Scientist: The target is N-(5'-phosphoribosyl)anthranilate isomerase from Bacteroidota.

Target sequence: MKLKVCGMKYPDNVSAATALAPDYMGFIFYKPSKRYCGETLTPAFVKGLPASIITTGVFVNESLEKVLRICASYGFKAVQLHGHETPDFCLSCKEAGLEVIKVFHVGEEMDWSILEPYKKATDYFLFDTKTPEYGGSGNRFNWELLKQYDNEIPLFLSGGVDETILEELDILKNVNIYALDINSRFESEPGLKDVARIKKFKSALISASDGYHS

Starting minibinder: MKFSKEELEEIIEEFQKEFHFFGFSSKFKEELREIFYELAEDFDDADDLIREVFDRLEEKFGMDDFL

Backbone model:
């Protein structure tokens, strides 16, 4: 199971996180975000990161021209499209040579048929499992909902992911999860990752995955 | 600089598409709209307004992991 660390903002924090050898790092170009990195990280800095890390630009409803320009400037290998980007938008990014991750917000009223047009236009889906209906009421995300997914496209699992996910690996065993996506639960403040905590989590994840040797 | 009603409605519409594209309930839409109108008079930049809307959503609904 791969690990993605999203919402990287500060150069020294990014450098410290590279020592953990995450498979992916996410860089947010959505200005309303407290984790917006467009004014804190330079293209040259990101291009200098270890080649083993798939650097990912994260966008919400941005124009195709600007997405492609920023990705080329920063040398992003992947794009995460977190808004209502169309299948044609996704395909255009893929044809430009980017690995394409399309985000869907998963809730109890999910219409799974909406995924169909994206399957040939993307490399991965990212399921964001945190919704207003779960966050404010004390309710947990119902993992049984993911049993409805047809598993055709590999998933990044996101949305309030923390150490408690390790207790759910058996339930999630038959879900085609390619990676866990971590962000705010592993921060001391927005955009500042707790590298020591992520190190412990990655070690625990590897140990839990080795216990199920498939 | 303050938003015209037309500008604010466009901002709300785009934001609601993001939330309601993949399974959000429609009853949340009305509450979200009220939050936007309450906050909009204090902002003249859409990015700053949206950031404050997310802070309000985090406070009210515990949505601390949106980007």
């Amino acid at each position: 199971m791969k690990l993605k660390v999203c919402g990287m903002k500060y150069p020294d924090n990014v450098s410290a996180a590279t020592a953990l050898a995450p498979d992916y790092m996410g860089f947010i170009f959505y200005k309303p975000s407290k984790r917006y990195c467009g004014e804190t990280l330079t293209p040259a800095f990101v291009k200098g990161l270890p080649a083993s890390i798939i650097t990912t630009g994260v966008f919400v409803n941005e124009s195709l021209e600007k997405v492609l320009r920023i990705c080329a400037s920063y040398g992003f290998k992947a794009v995460q499209l977190h808004g209502h980007e169309t299948p044609d938008f996704c395909l255009s990014c893929k044809e430009a040579g980017l690995e394409v991750i399309k985000v869907f917000h998963v809730g109890e009223e999910m219409d799974w048929s909406i995924l169909e047009p994206y399957k040939k236009a993307t490399d991965y889906f990212l399921f964001d499992t945190k919704t207003p209906e779960y966050g404010g009421s004390g309710n947990r995300f119902n993992w049984e909902l993911l049993k409805q997914y047809d598993n055709e496209i590999p998933l990044f699992l996101s949305g309030g992911v923390d150490e408690t996910i390790l207790e759910e690996l058996d339930i999630l065993k038959n879900v085609n999860i390619y990676a866990l996506d971590i962000n705010s639960r592993f921060e001391s403040e927005p955009g500042l990752k707790d590298v020591a905590r992520i190190k412990k989590f990655k070690s625990a994840l590897i140990s839990a995955s080795d216990g199920y040797h498939s | 600089m303050k938003f015209s009603k037309e500008e604010l409605e466009e901002i709300i519409e785009e934001f609601q598409k993001e939330f309601h594209f993949f399974g959000f309930s429609s009853k949340f839409k009305e509450e979200l709209r009220e939050i936007f109108y309450e906050l909009a008079e204090d902002f003249d930049d859409a990015d700053d307004l949206i950031r404050e809307v997310f802070d309000r959503l985090e406070e009210k609904f515990g949505m601390d992991d949106f980007l």

Colleague: Every structure and every effect on binding here is a computer prediction, not a measurement.

Scientist: What does E18D do in the binder's first helix?

Colleague: It is predicted to be harmless, with no clear gain, so the starting design remains the current lead. Like glutamate, Asp18 rests against the target's Val60, and it adds hydrogen bonds to Asn61, but these bring no evident advantage.

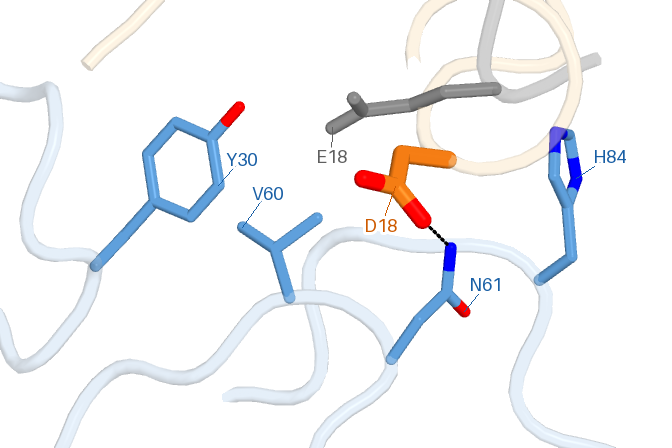
E18D, with the old side chain in gray, the new one in orange, and target residues Tyr30, Val60, Asn61 and His84 in blue. Throughout, dashed lines are the polar contacts of just the one model drawn; the text follows the consensus of the predictions, so the two can differ.

Scientist: And K17D/F22Y, in the same helix?

Colleague: The pair outperforms the start in silico and becomes the current lead. Binder position 17 trades packing against the target's His84 for a backbone hydrogen bond to it, while position 22 leaves target His105 and only grazes His84. The binder's Phe19 now meets target Val60, and its His20 meets both histidines. That broader contact may help, but neither substitution can be credited alone.

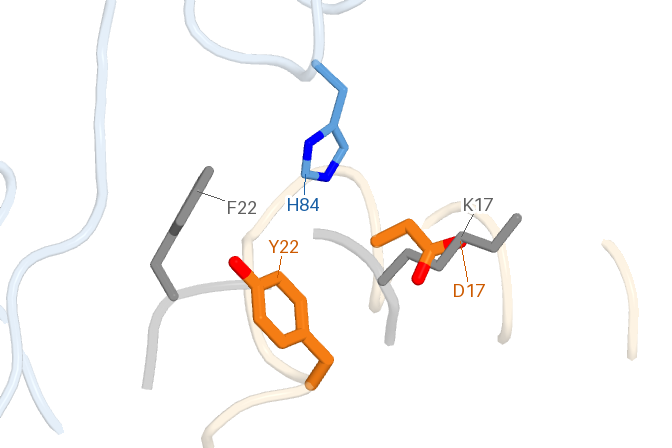
K17D/F22Y, shown with the target's His84.

Scientist: What if E18D returns, as E18D/F21I?

Colleague: This version is predicted to bind better, and both substitutions are kept. Binder Asp18 again hydrogen-bonds to target Asn61, and binder His20 gains a bond to the backbone of target His82. Position 21 has no lasting target contact before or after. E18D made no difference earlier, which points toward Ile21 or the combination, though the background has changed too.

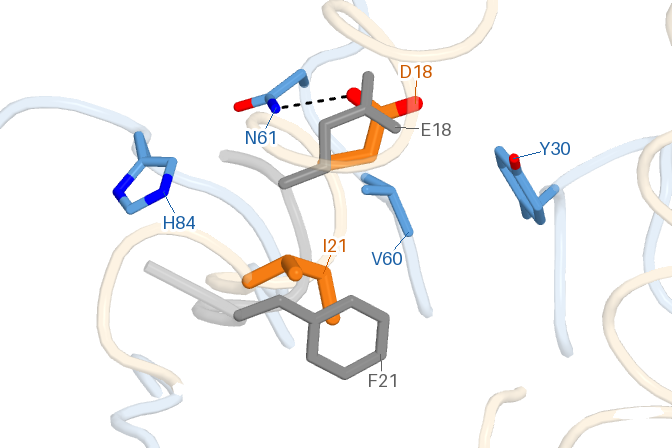
E18D/F21I, with target residues Tyr30, Val60, Asn61 and His84.

Scientist: How about L67V, at the tip of the binder's tail?

Colleague: Predicted binding is about the same, so leucine stays. Valine keeps the packing on the target's Ile28 and His82 and the backbone hydrogen bond to Ser33, exchanging Val58 and Val60 for Tyr30. This largely nonpolar site seems to accept a somewhat smaller branched side chain.

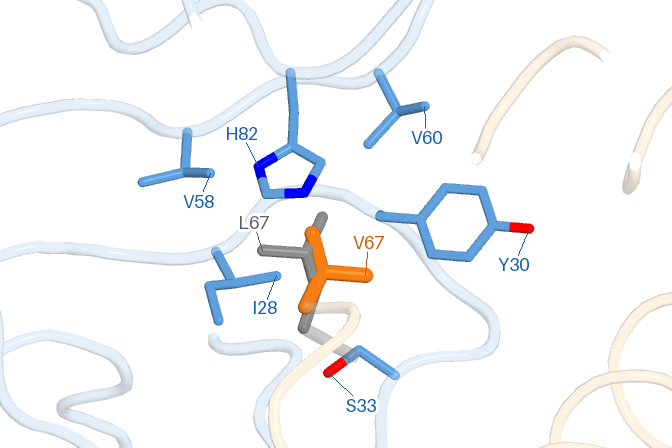
L67V among target residues Ile28, Tyr30, Ser33, Val58, Val60 and His82.

Scientist: What comes of F61Y, at the end of the third helix?

Colleague: It underperforms the current lead in silico and is dropped. Binder Phe61 lies against the target's Pro132 and Tyr134, with a backbone-to-backbone hydrogen bond to Glu133. Tyrosine merely brushes Glu133 and Asn139, suggesting that the added hydroxyl disturbs the fit against this target loop.

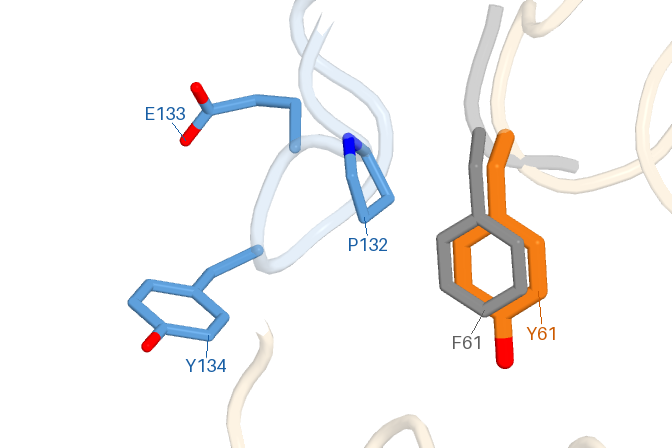
F61Y beside the target's Pro132, Glu133 and Tyr134.

Scientist: And D47Q, earlier in that helix?

Colleague: That is predicted to be harmful, so Asp47 remains. Glutamine touches the target's Lys31 as well as Pro32, but binder Arg51 loses its hydrogen bond to the Pro32 backbone and its packing on target Lys34. Perhaps the aspartate's charge helps position that arginine.

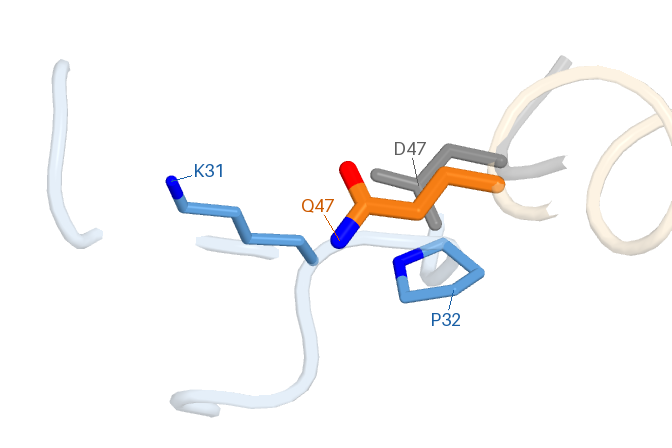
D47Q with the target's Lys31 and Pro32.

Scientist: What about F66M, in the tail?

Colleague: It is predicted to be helpful and joins the current lead. Phenylalanine only skims the target's Arg35, and methionine only skims His82. Nearby, binder Asp65 gains packing on target Gly160, while binder Asp64 loses packing on target Ser184. These small shifts don't explain the gain.

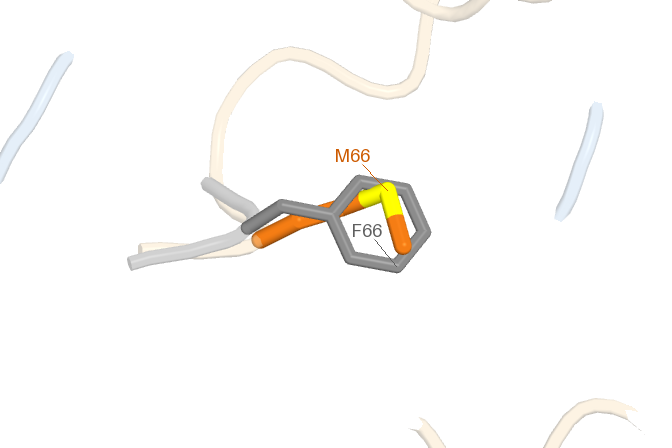
F66M, with no target residue near enough to be drawn.

Scientist: How does D64S fare, in the same stretch?

Colleague: The variant is predicted to bind worse and is set aside. Binder Asp64 forms salt bridges with the target's Lys130 and Arg185. Serine still hydrogen-bonds to target Ser184 but loses both bridges, so the negative charge probably matters between these basic side chains.

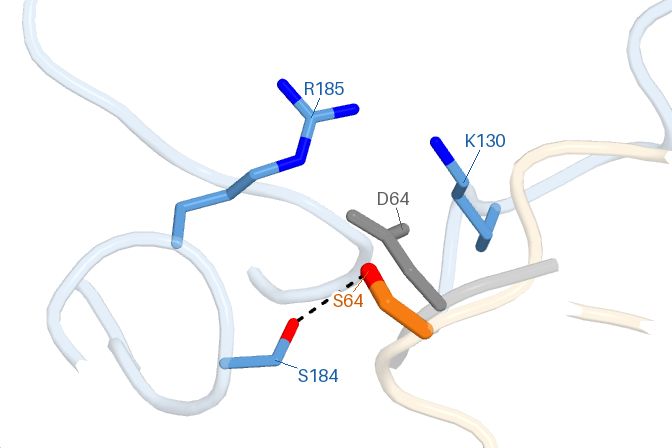
D64S with target residues Lys130, Ser184 and Arg185.

Scientist: What happens with F61L?

Colleague: Leucine underperforms in silico, and the binder keeps Phe61. The contacts with the target's Pro132, Glu133 and Tyr134 give way to a glancing touch on Gly135, and the binder's Lys27 and Phe28 also lose hold of Tyr134. Together with F61Y, this suggests that the loop prefers a flat, wholly nonpolar ring.

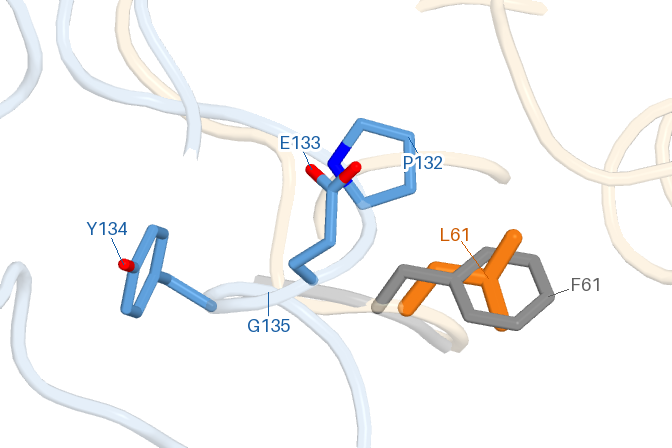
F61L beside the target's Pro132, Glu133, Tyr134 and Gly135.

Scientist: Back in the first helix, what does H20E do?

Colleague: It outperforms the current lead in silico and is carried forward. Binder His20 hydrogen-bonds to the backbone of the target's His82 and Gly83 and leans on His84 and His105; glutamate keeps only His84. However, binder Tyr22 now hydrogen-bonds to target His82 and Asp128 and settles against His105. The benefit may come through this neighbor, whose ring and hydroxyl can both be used.

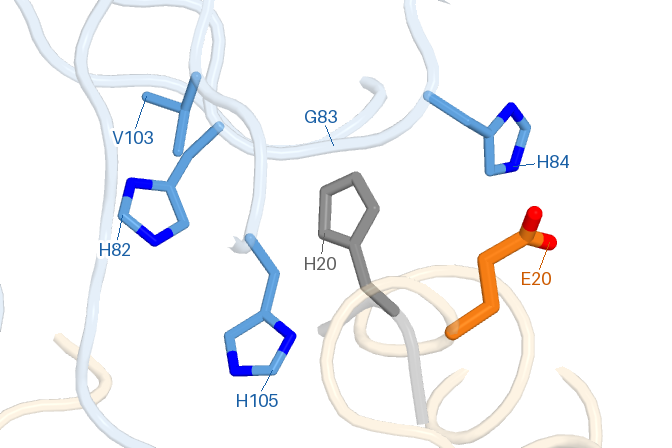
H20E with target residues His82, Gly83, His84, Val103 and His105.

Scientist: And the round with F61Q/L67D?

Colleague: It is predicted to bind far worse and is discarded. No reliable bound arrangement emerges, so the new contacts are unknown. In the current lead, Phe61 covers the target's Pro132 to Tyr134, and Leu67 sits against target Tyr30, Val60 and His82. Polar replacements plausibly undo both hydrophobic anchors, though their effects can't be separated.

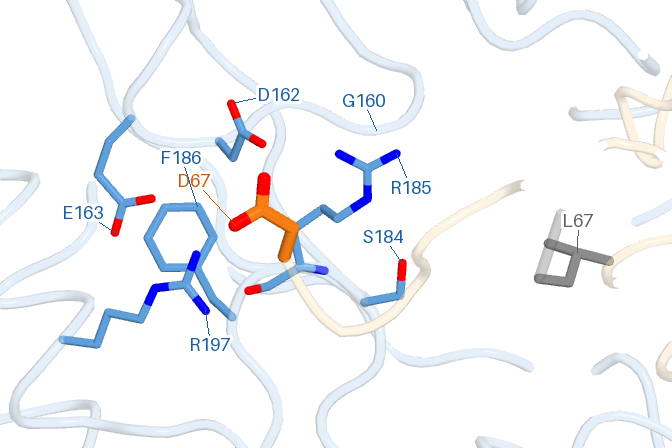
L67D overlaid on the earlier design's pose, with target residues including Gly160, Ser184 and Arg185.

Scientist: What does L67A do by itself?

Colleague: It underperforms by a wide margin in silico, so Leu67 stays. Alanine loses leucine's packing and its backbone hydrogen bonds to the target's Ser33 and Arg35, and scarcely reaches Asn183 and Ser184. Binder Asp64 also loses its salt bridge to target Lys130. Since valine is tolerated, the tail seems to need a minimum of nonpolar bulk to stay seated.

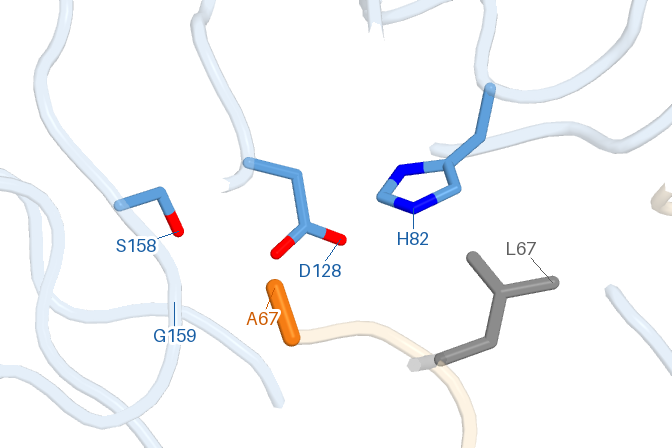
L67A with the target's His82, Asp128, Ser158 and Gly159.

Scientist: How about D55S/F61A, both in the third helix?

Colleague: The pair is predicted to be very harmful and is not kept. The binder can't be placed on the target with confidence. Serine removes the charge behind Asp55's salt bridge to target Lys34, and alanine removes Phe61's ring. Either loss, or both, could be responsible.

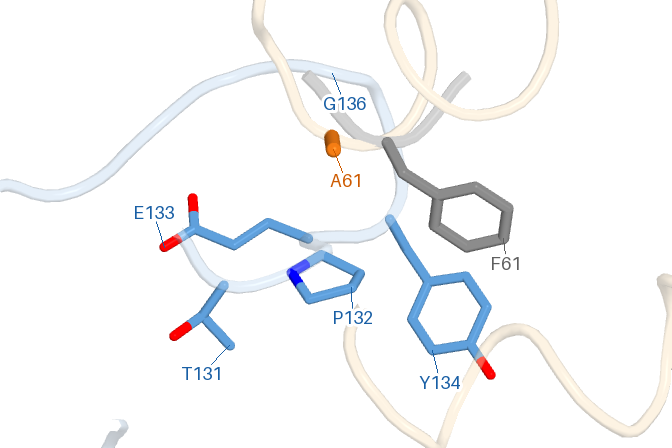
F61A overlaid on the earlier design's pose, with target residues including Pro132, Glu133 and Tyr134.

Scientist: And E31Q/I50L, in the second and third helices?

Colleague: They are predicted to be harmless but no improvement, leaving the current lead unchanged. Binder Gln31 still touches target Tyr134 but lacks glutamate's hydrogen bond to it. Leu50 meets target Pro32 as isoleucine does. Contacts gained and lost elsewhere may roughly cancel.

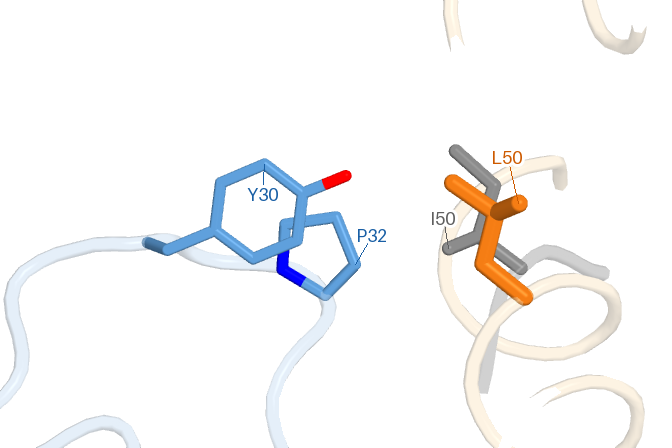
I50L with the target's Tyr30 and Pro32.

Scientist: What is the effect of Y22T?

Colleague: Predicted binding is much worse, so the binder retains Tyr22. Tyrosine hydrogen-bonds to the target's His82 and Asp128 and presses against His105, Asp128 and Pro132, whereas threonine makes no consistent contact. It has a hydroxyl too, but presumably lacks the reach and surface of the ring.

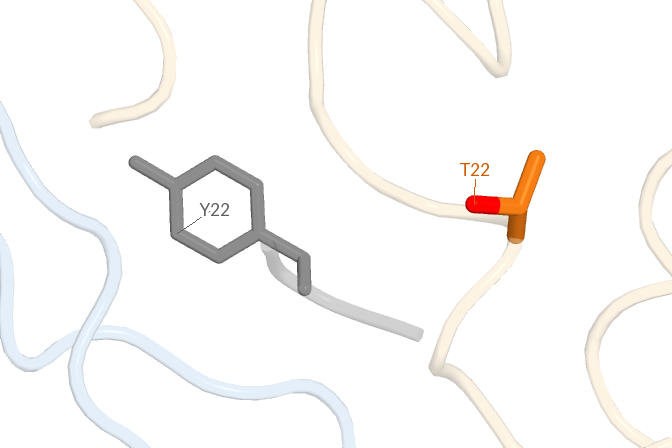
Y22T, with no target residue within drawing range.

Scientist: And M63L, in the tail?

Colleague: It is predicted to be helpful and is adopted. Leucine touches the same target residues as methionine: Lys130, Thr131 and Pro132. Elsewhere, binder Ile21 gains contact with target His82, while the binder's Glu31 and Lys60 lose contacts with target Tyr134 and Gly135. A less flexible side chain might help, but the contacts offer no clear reason.

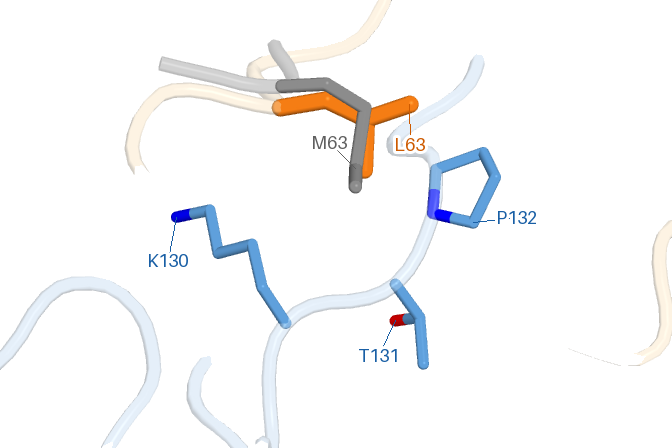
M63L against the target's Lys130, Thr131 and Pro132.

Scientist: Which design comes out best overall?

Colleague: The one carrying K17D/E18D/H20E/F21I/F22Y/M63L/F66M. It is predicted to bind far better than the start, with a confidently modelled interface.

Its sequence: MKFSKEELEEIIEEFQDDFEIYGFSSKFKEELREIFYELAEDFDDADDLIREVFDRLEEKFGLDDML

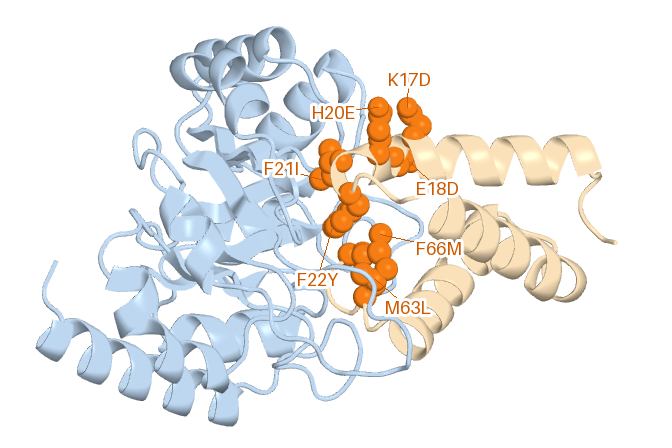
The final complex, with the target in pale blue, the binder in pale orange, and side chains changed from the start as orange spheres.

Scientist: So what does this target want from a binder?

Colleague: The predictions favor four main anchors. Position 22 suits a tyrosine long enough to hydrogen-bond to the target's His82 and Asp128. Position 61 suits phenylalanine against target Pro132 and Tyr134. Position 64 suits a negative charge between target Lys130 and Arg185. Position 67 suits leucine or valine near target Tyr30 and His82.

Around these, they favor the binder's Glu20, Leu63 and Met66, and keeping Asp47 near Arg51. Asp17, Asp18 and Ile21 bring predicted gains only as members of paired substitutions. The changes to avoid are shortening Tyr22, neutralizing Asp64, trimming Leu67 to alanine, and replacing Phe61, even with something as similar as tyrosine or leucine.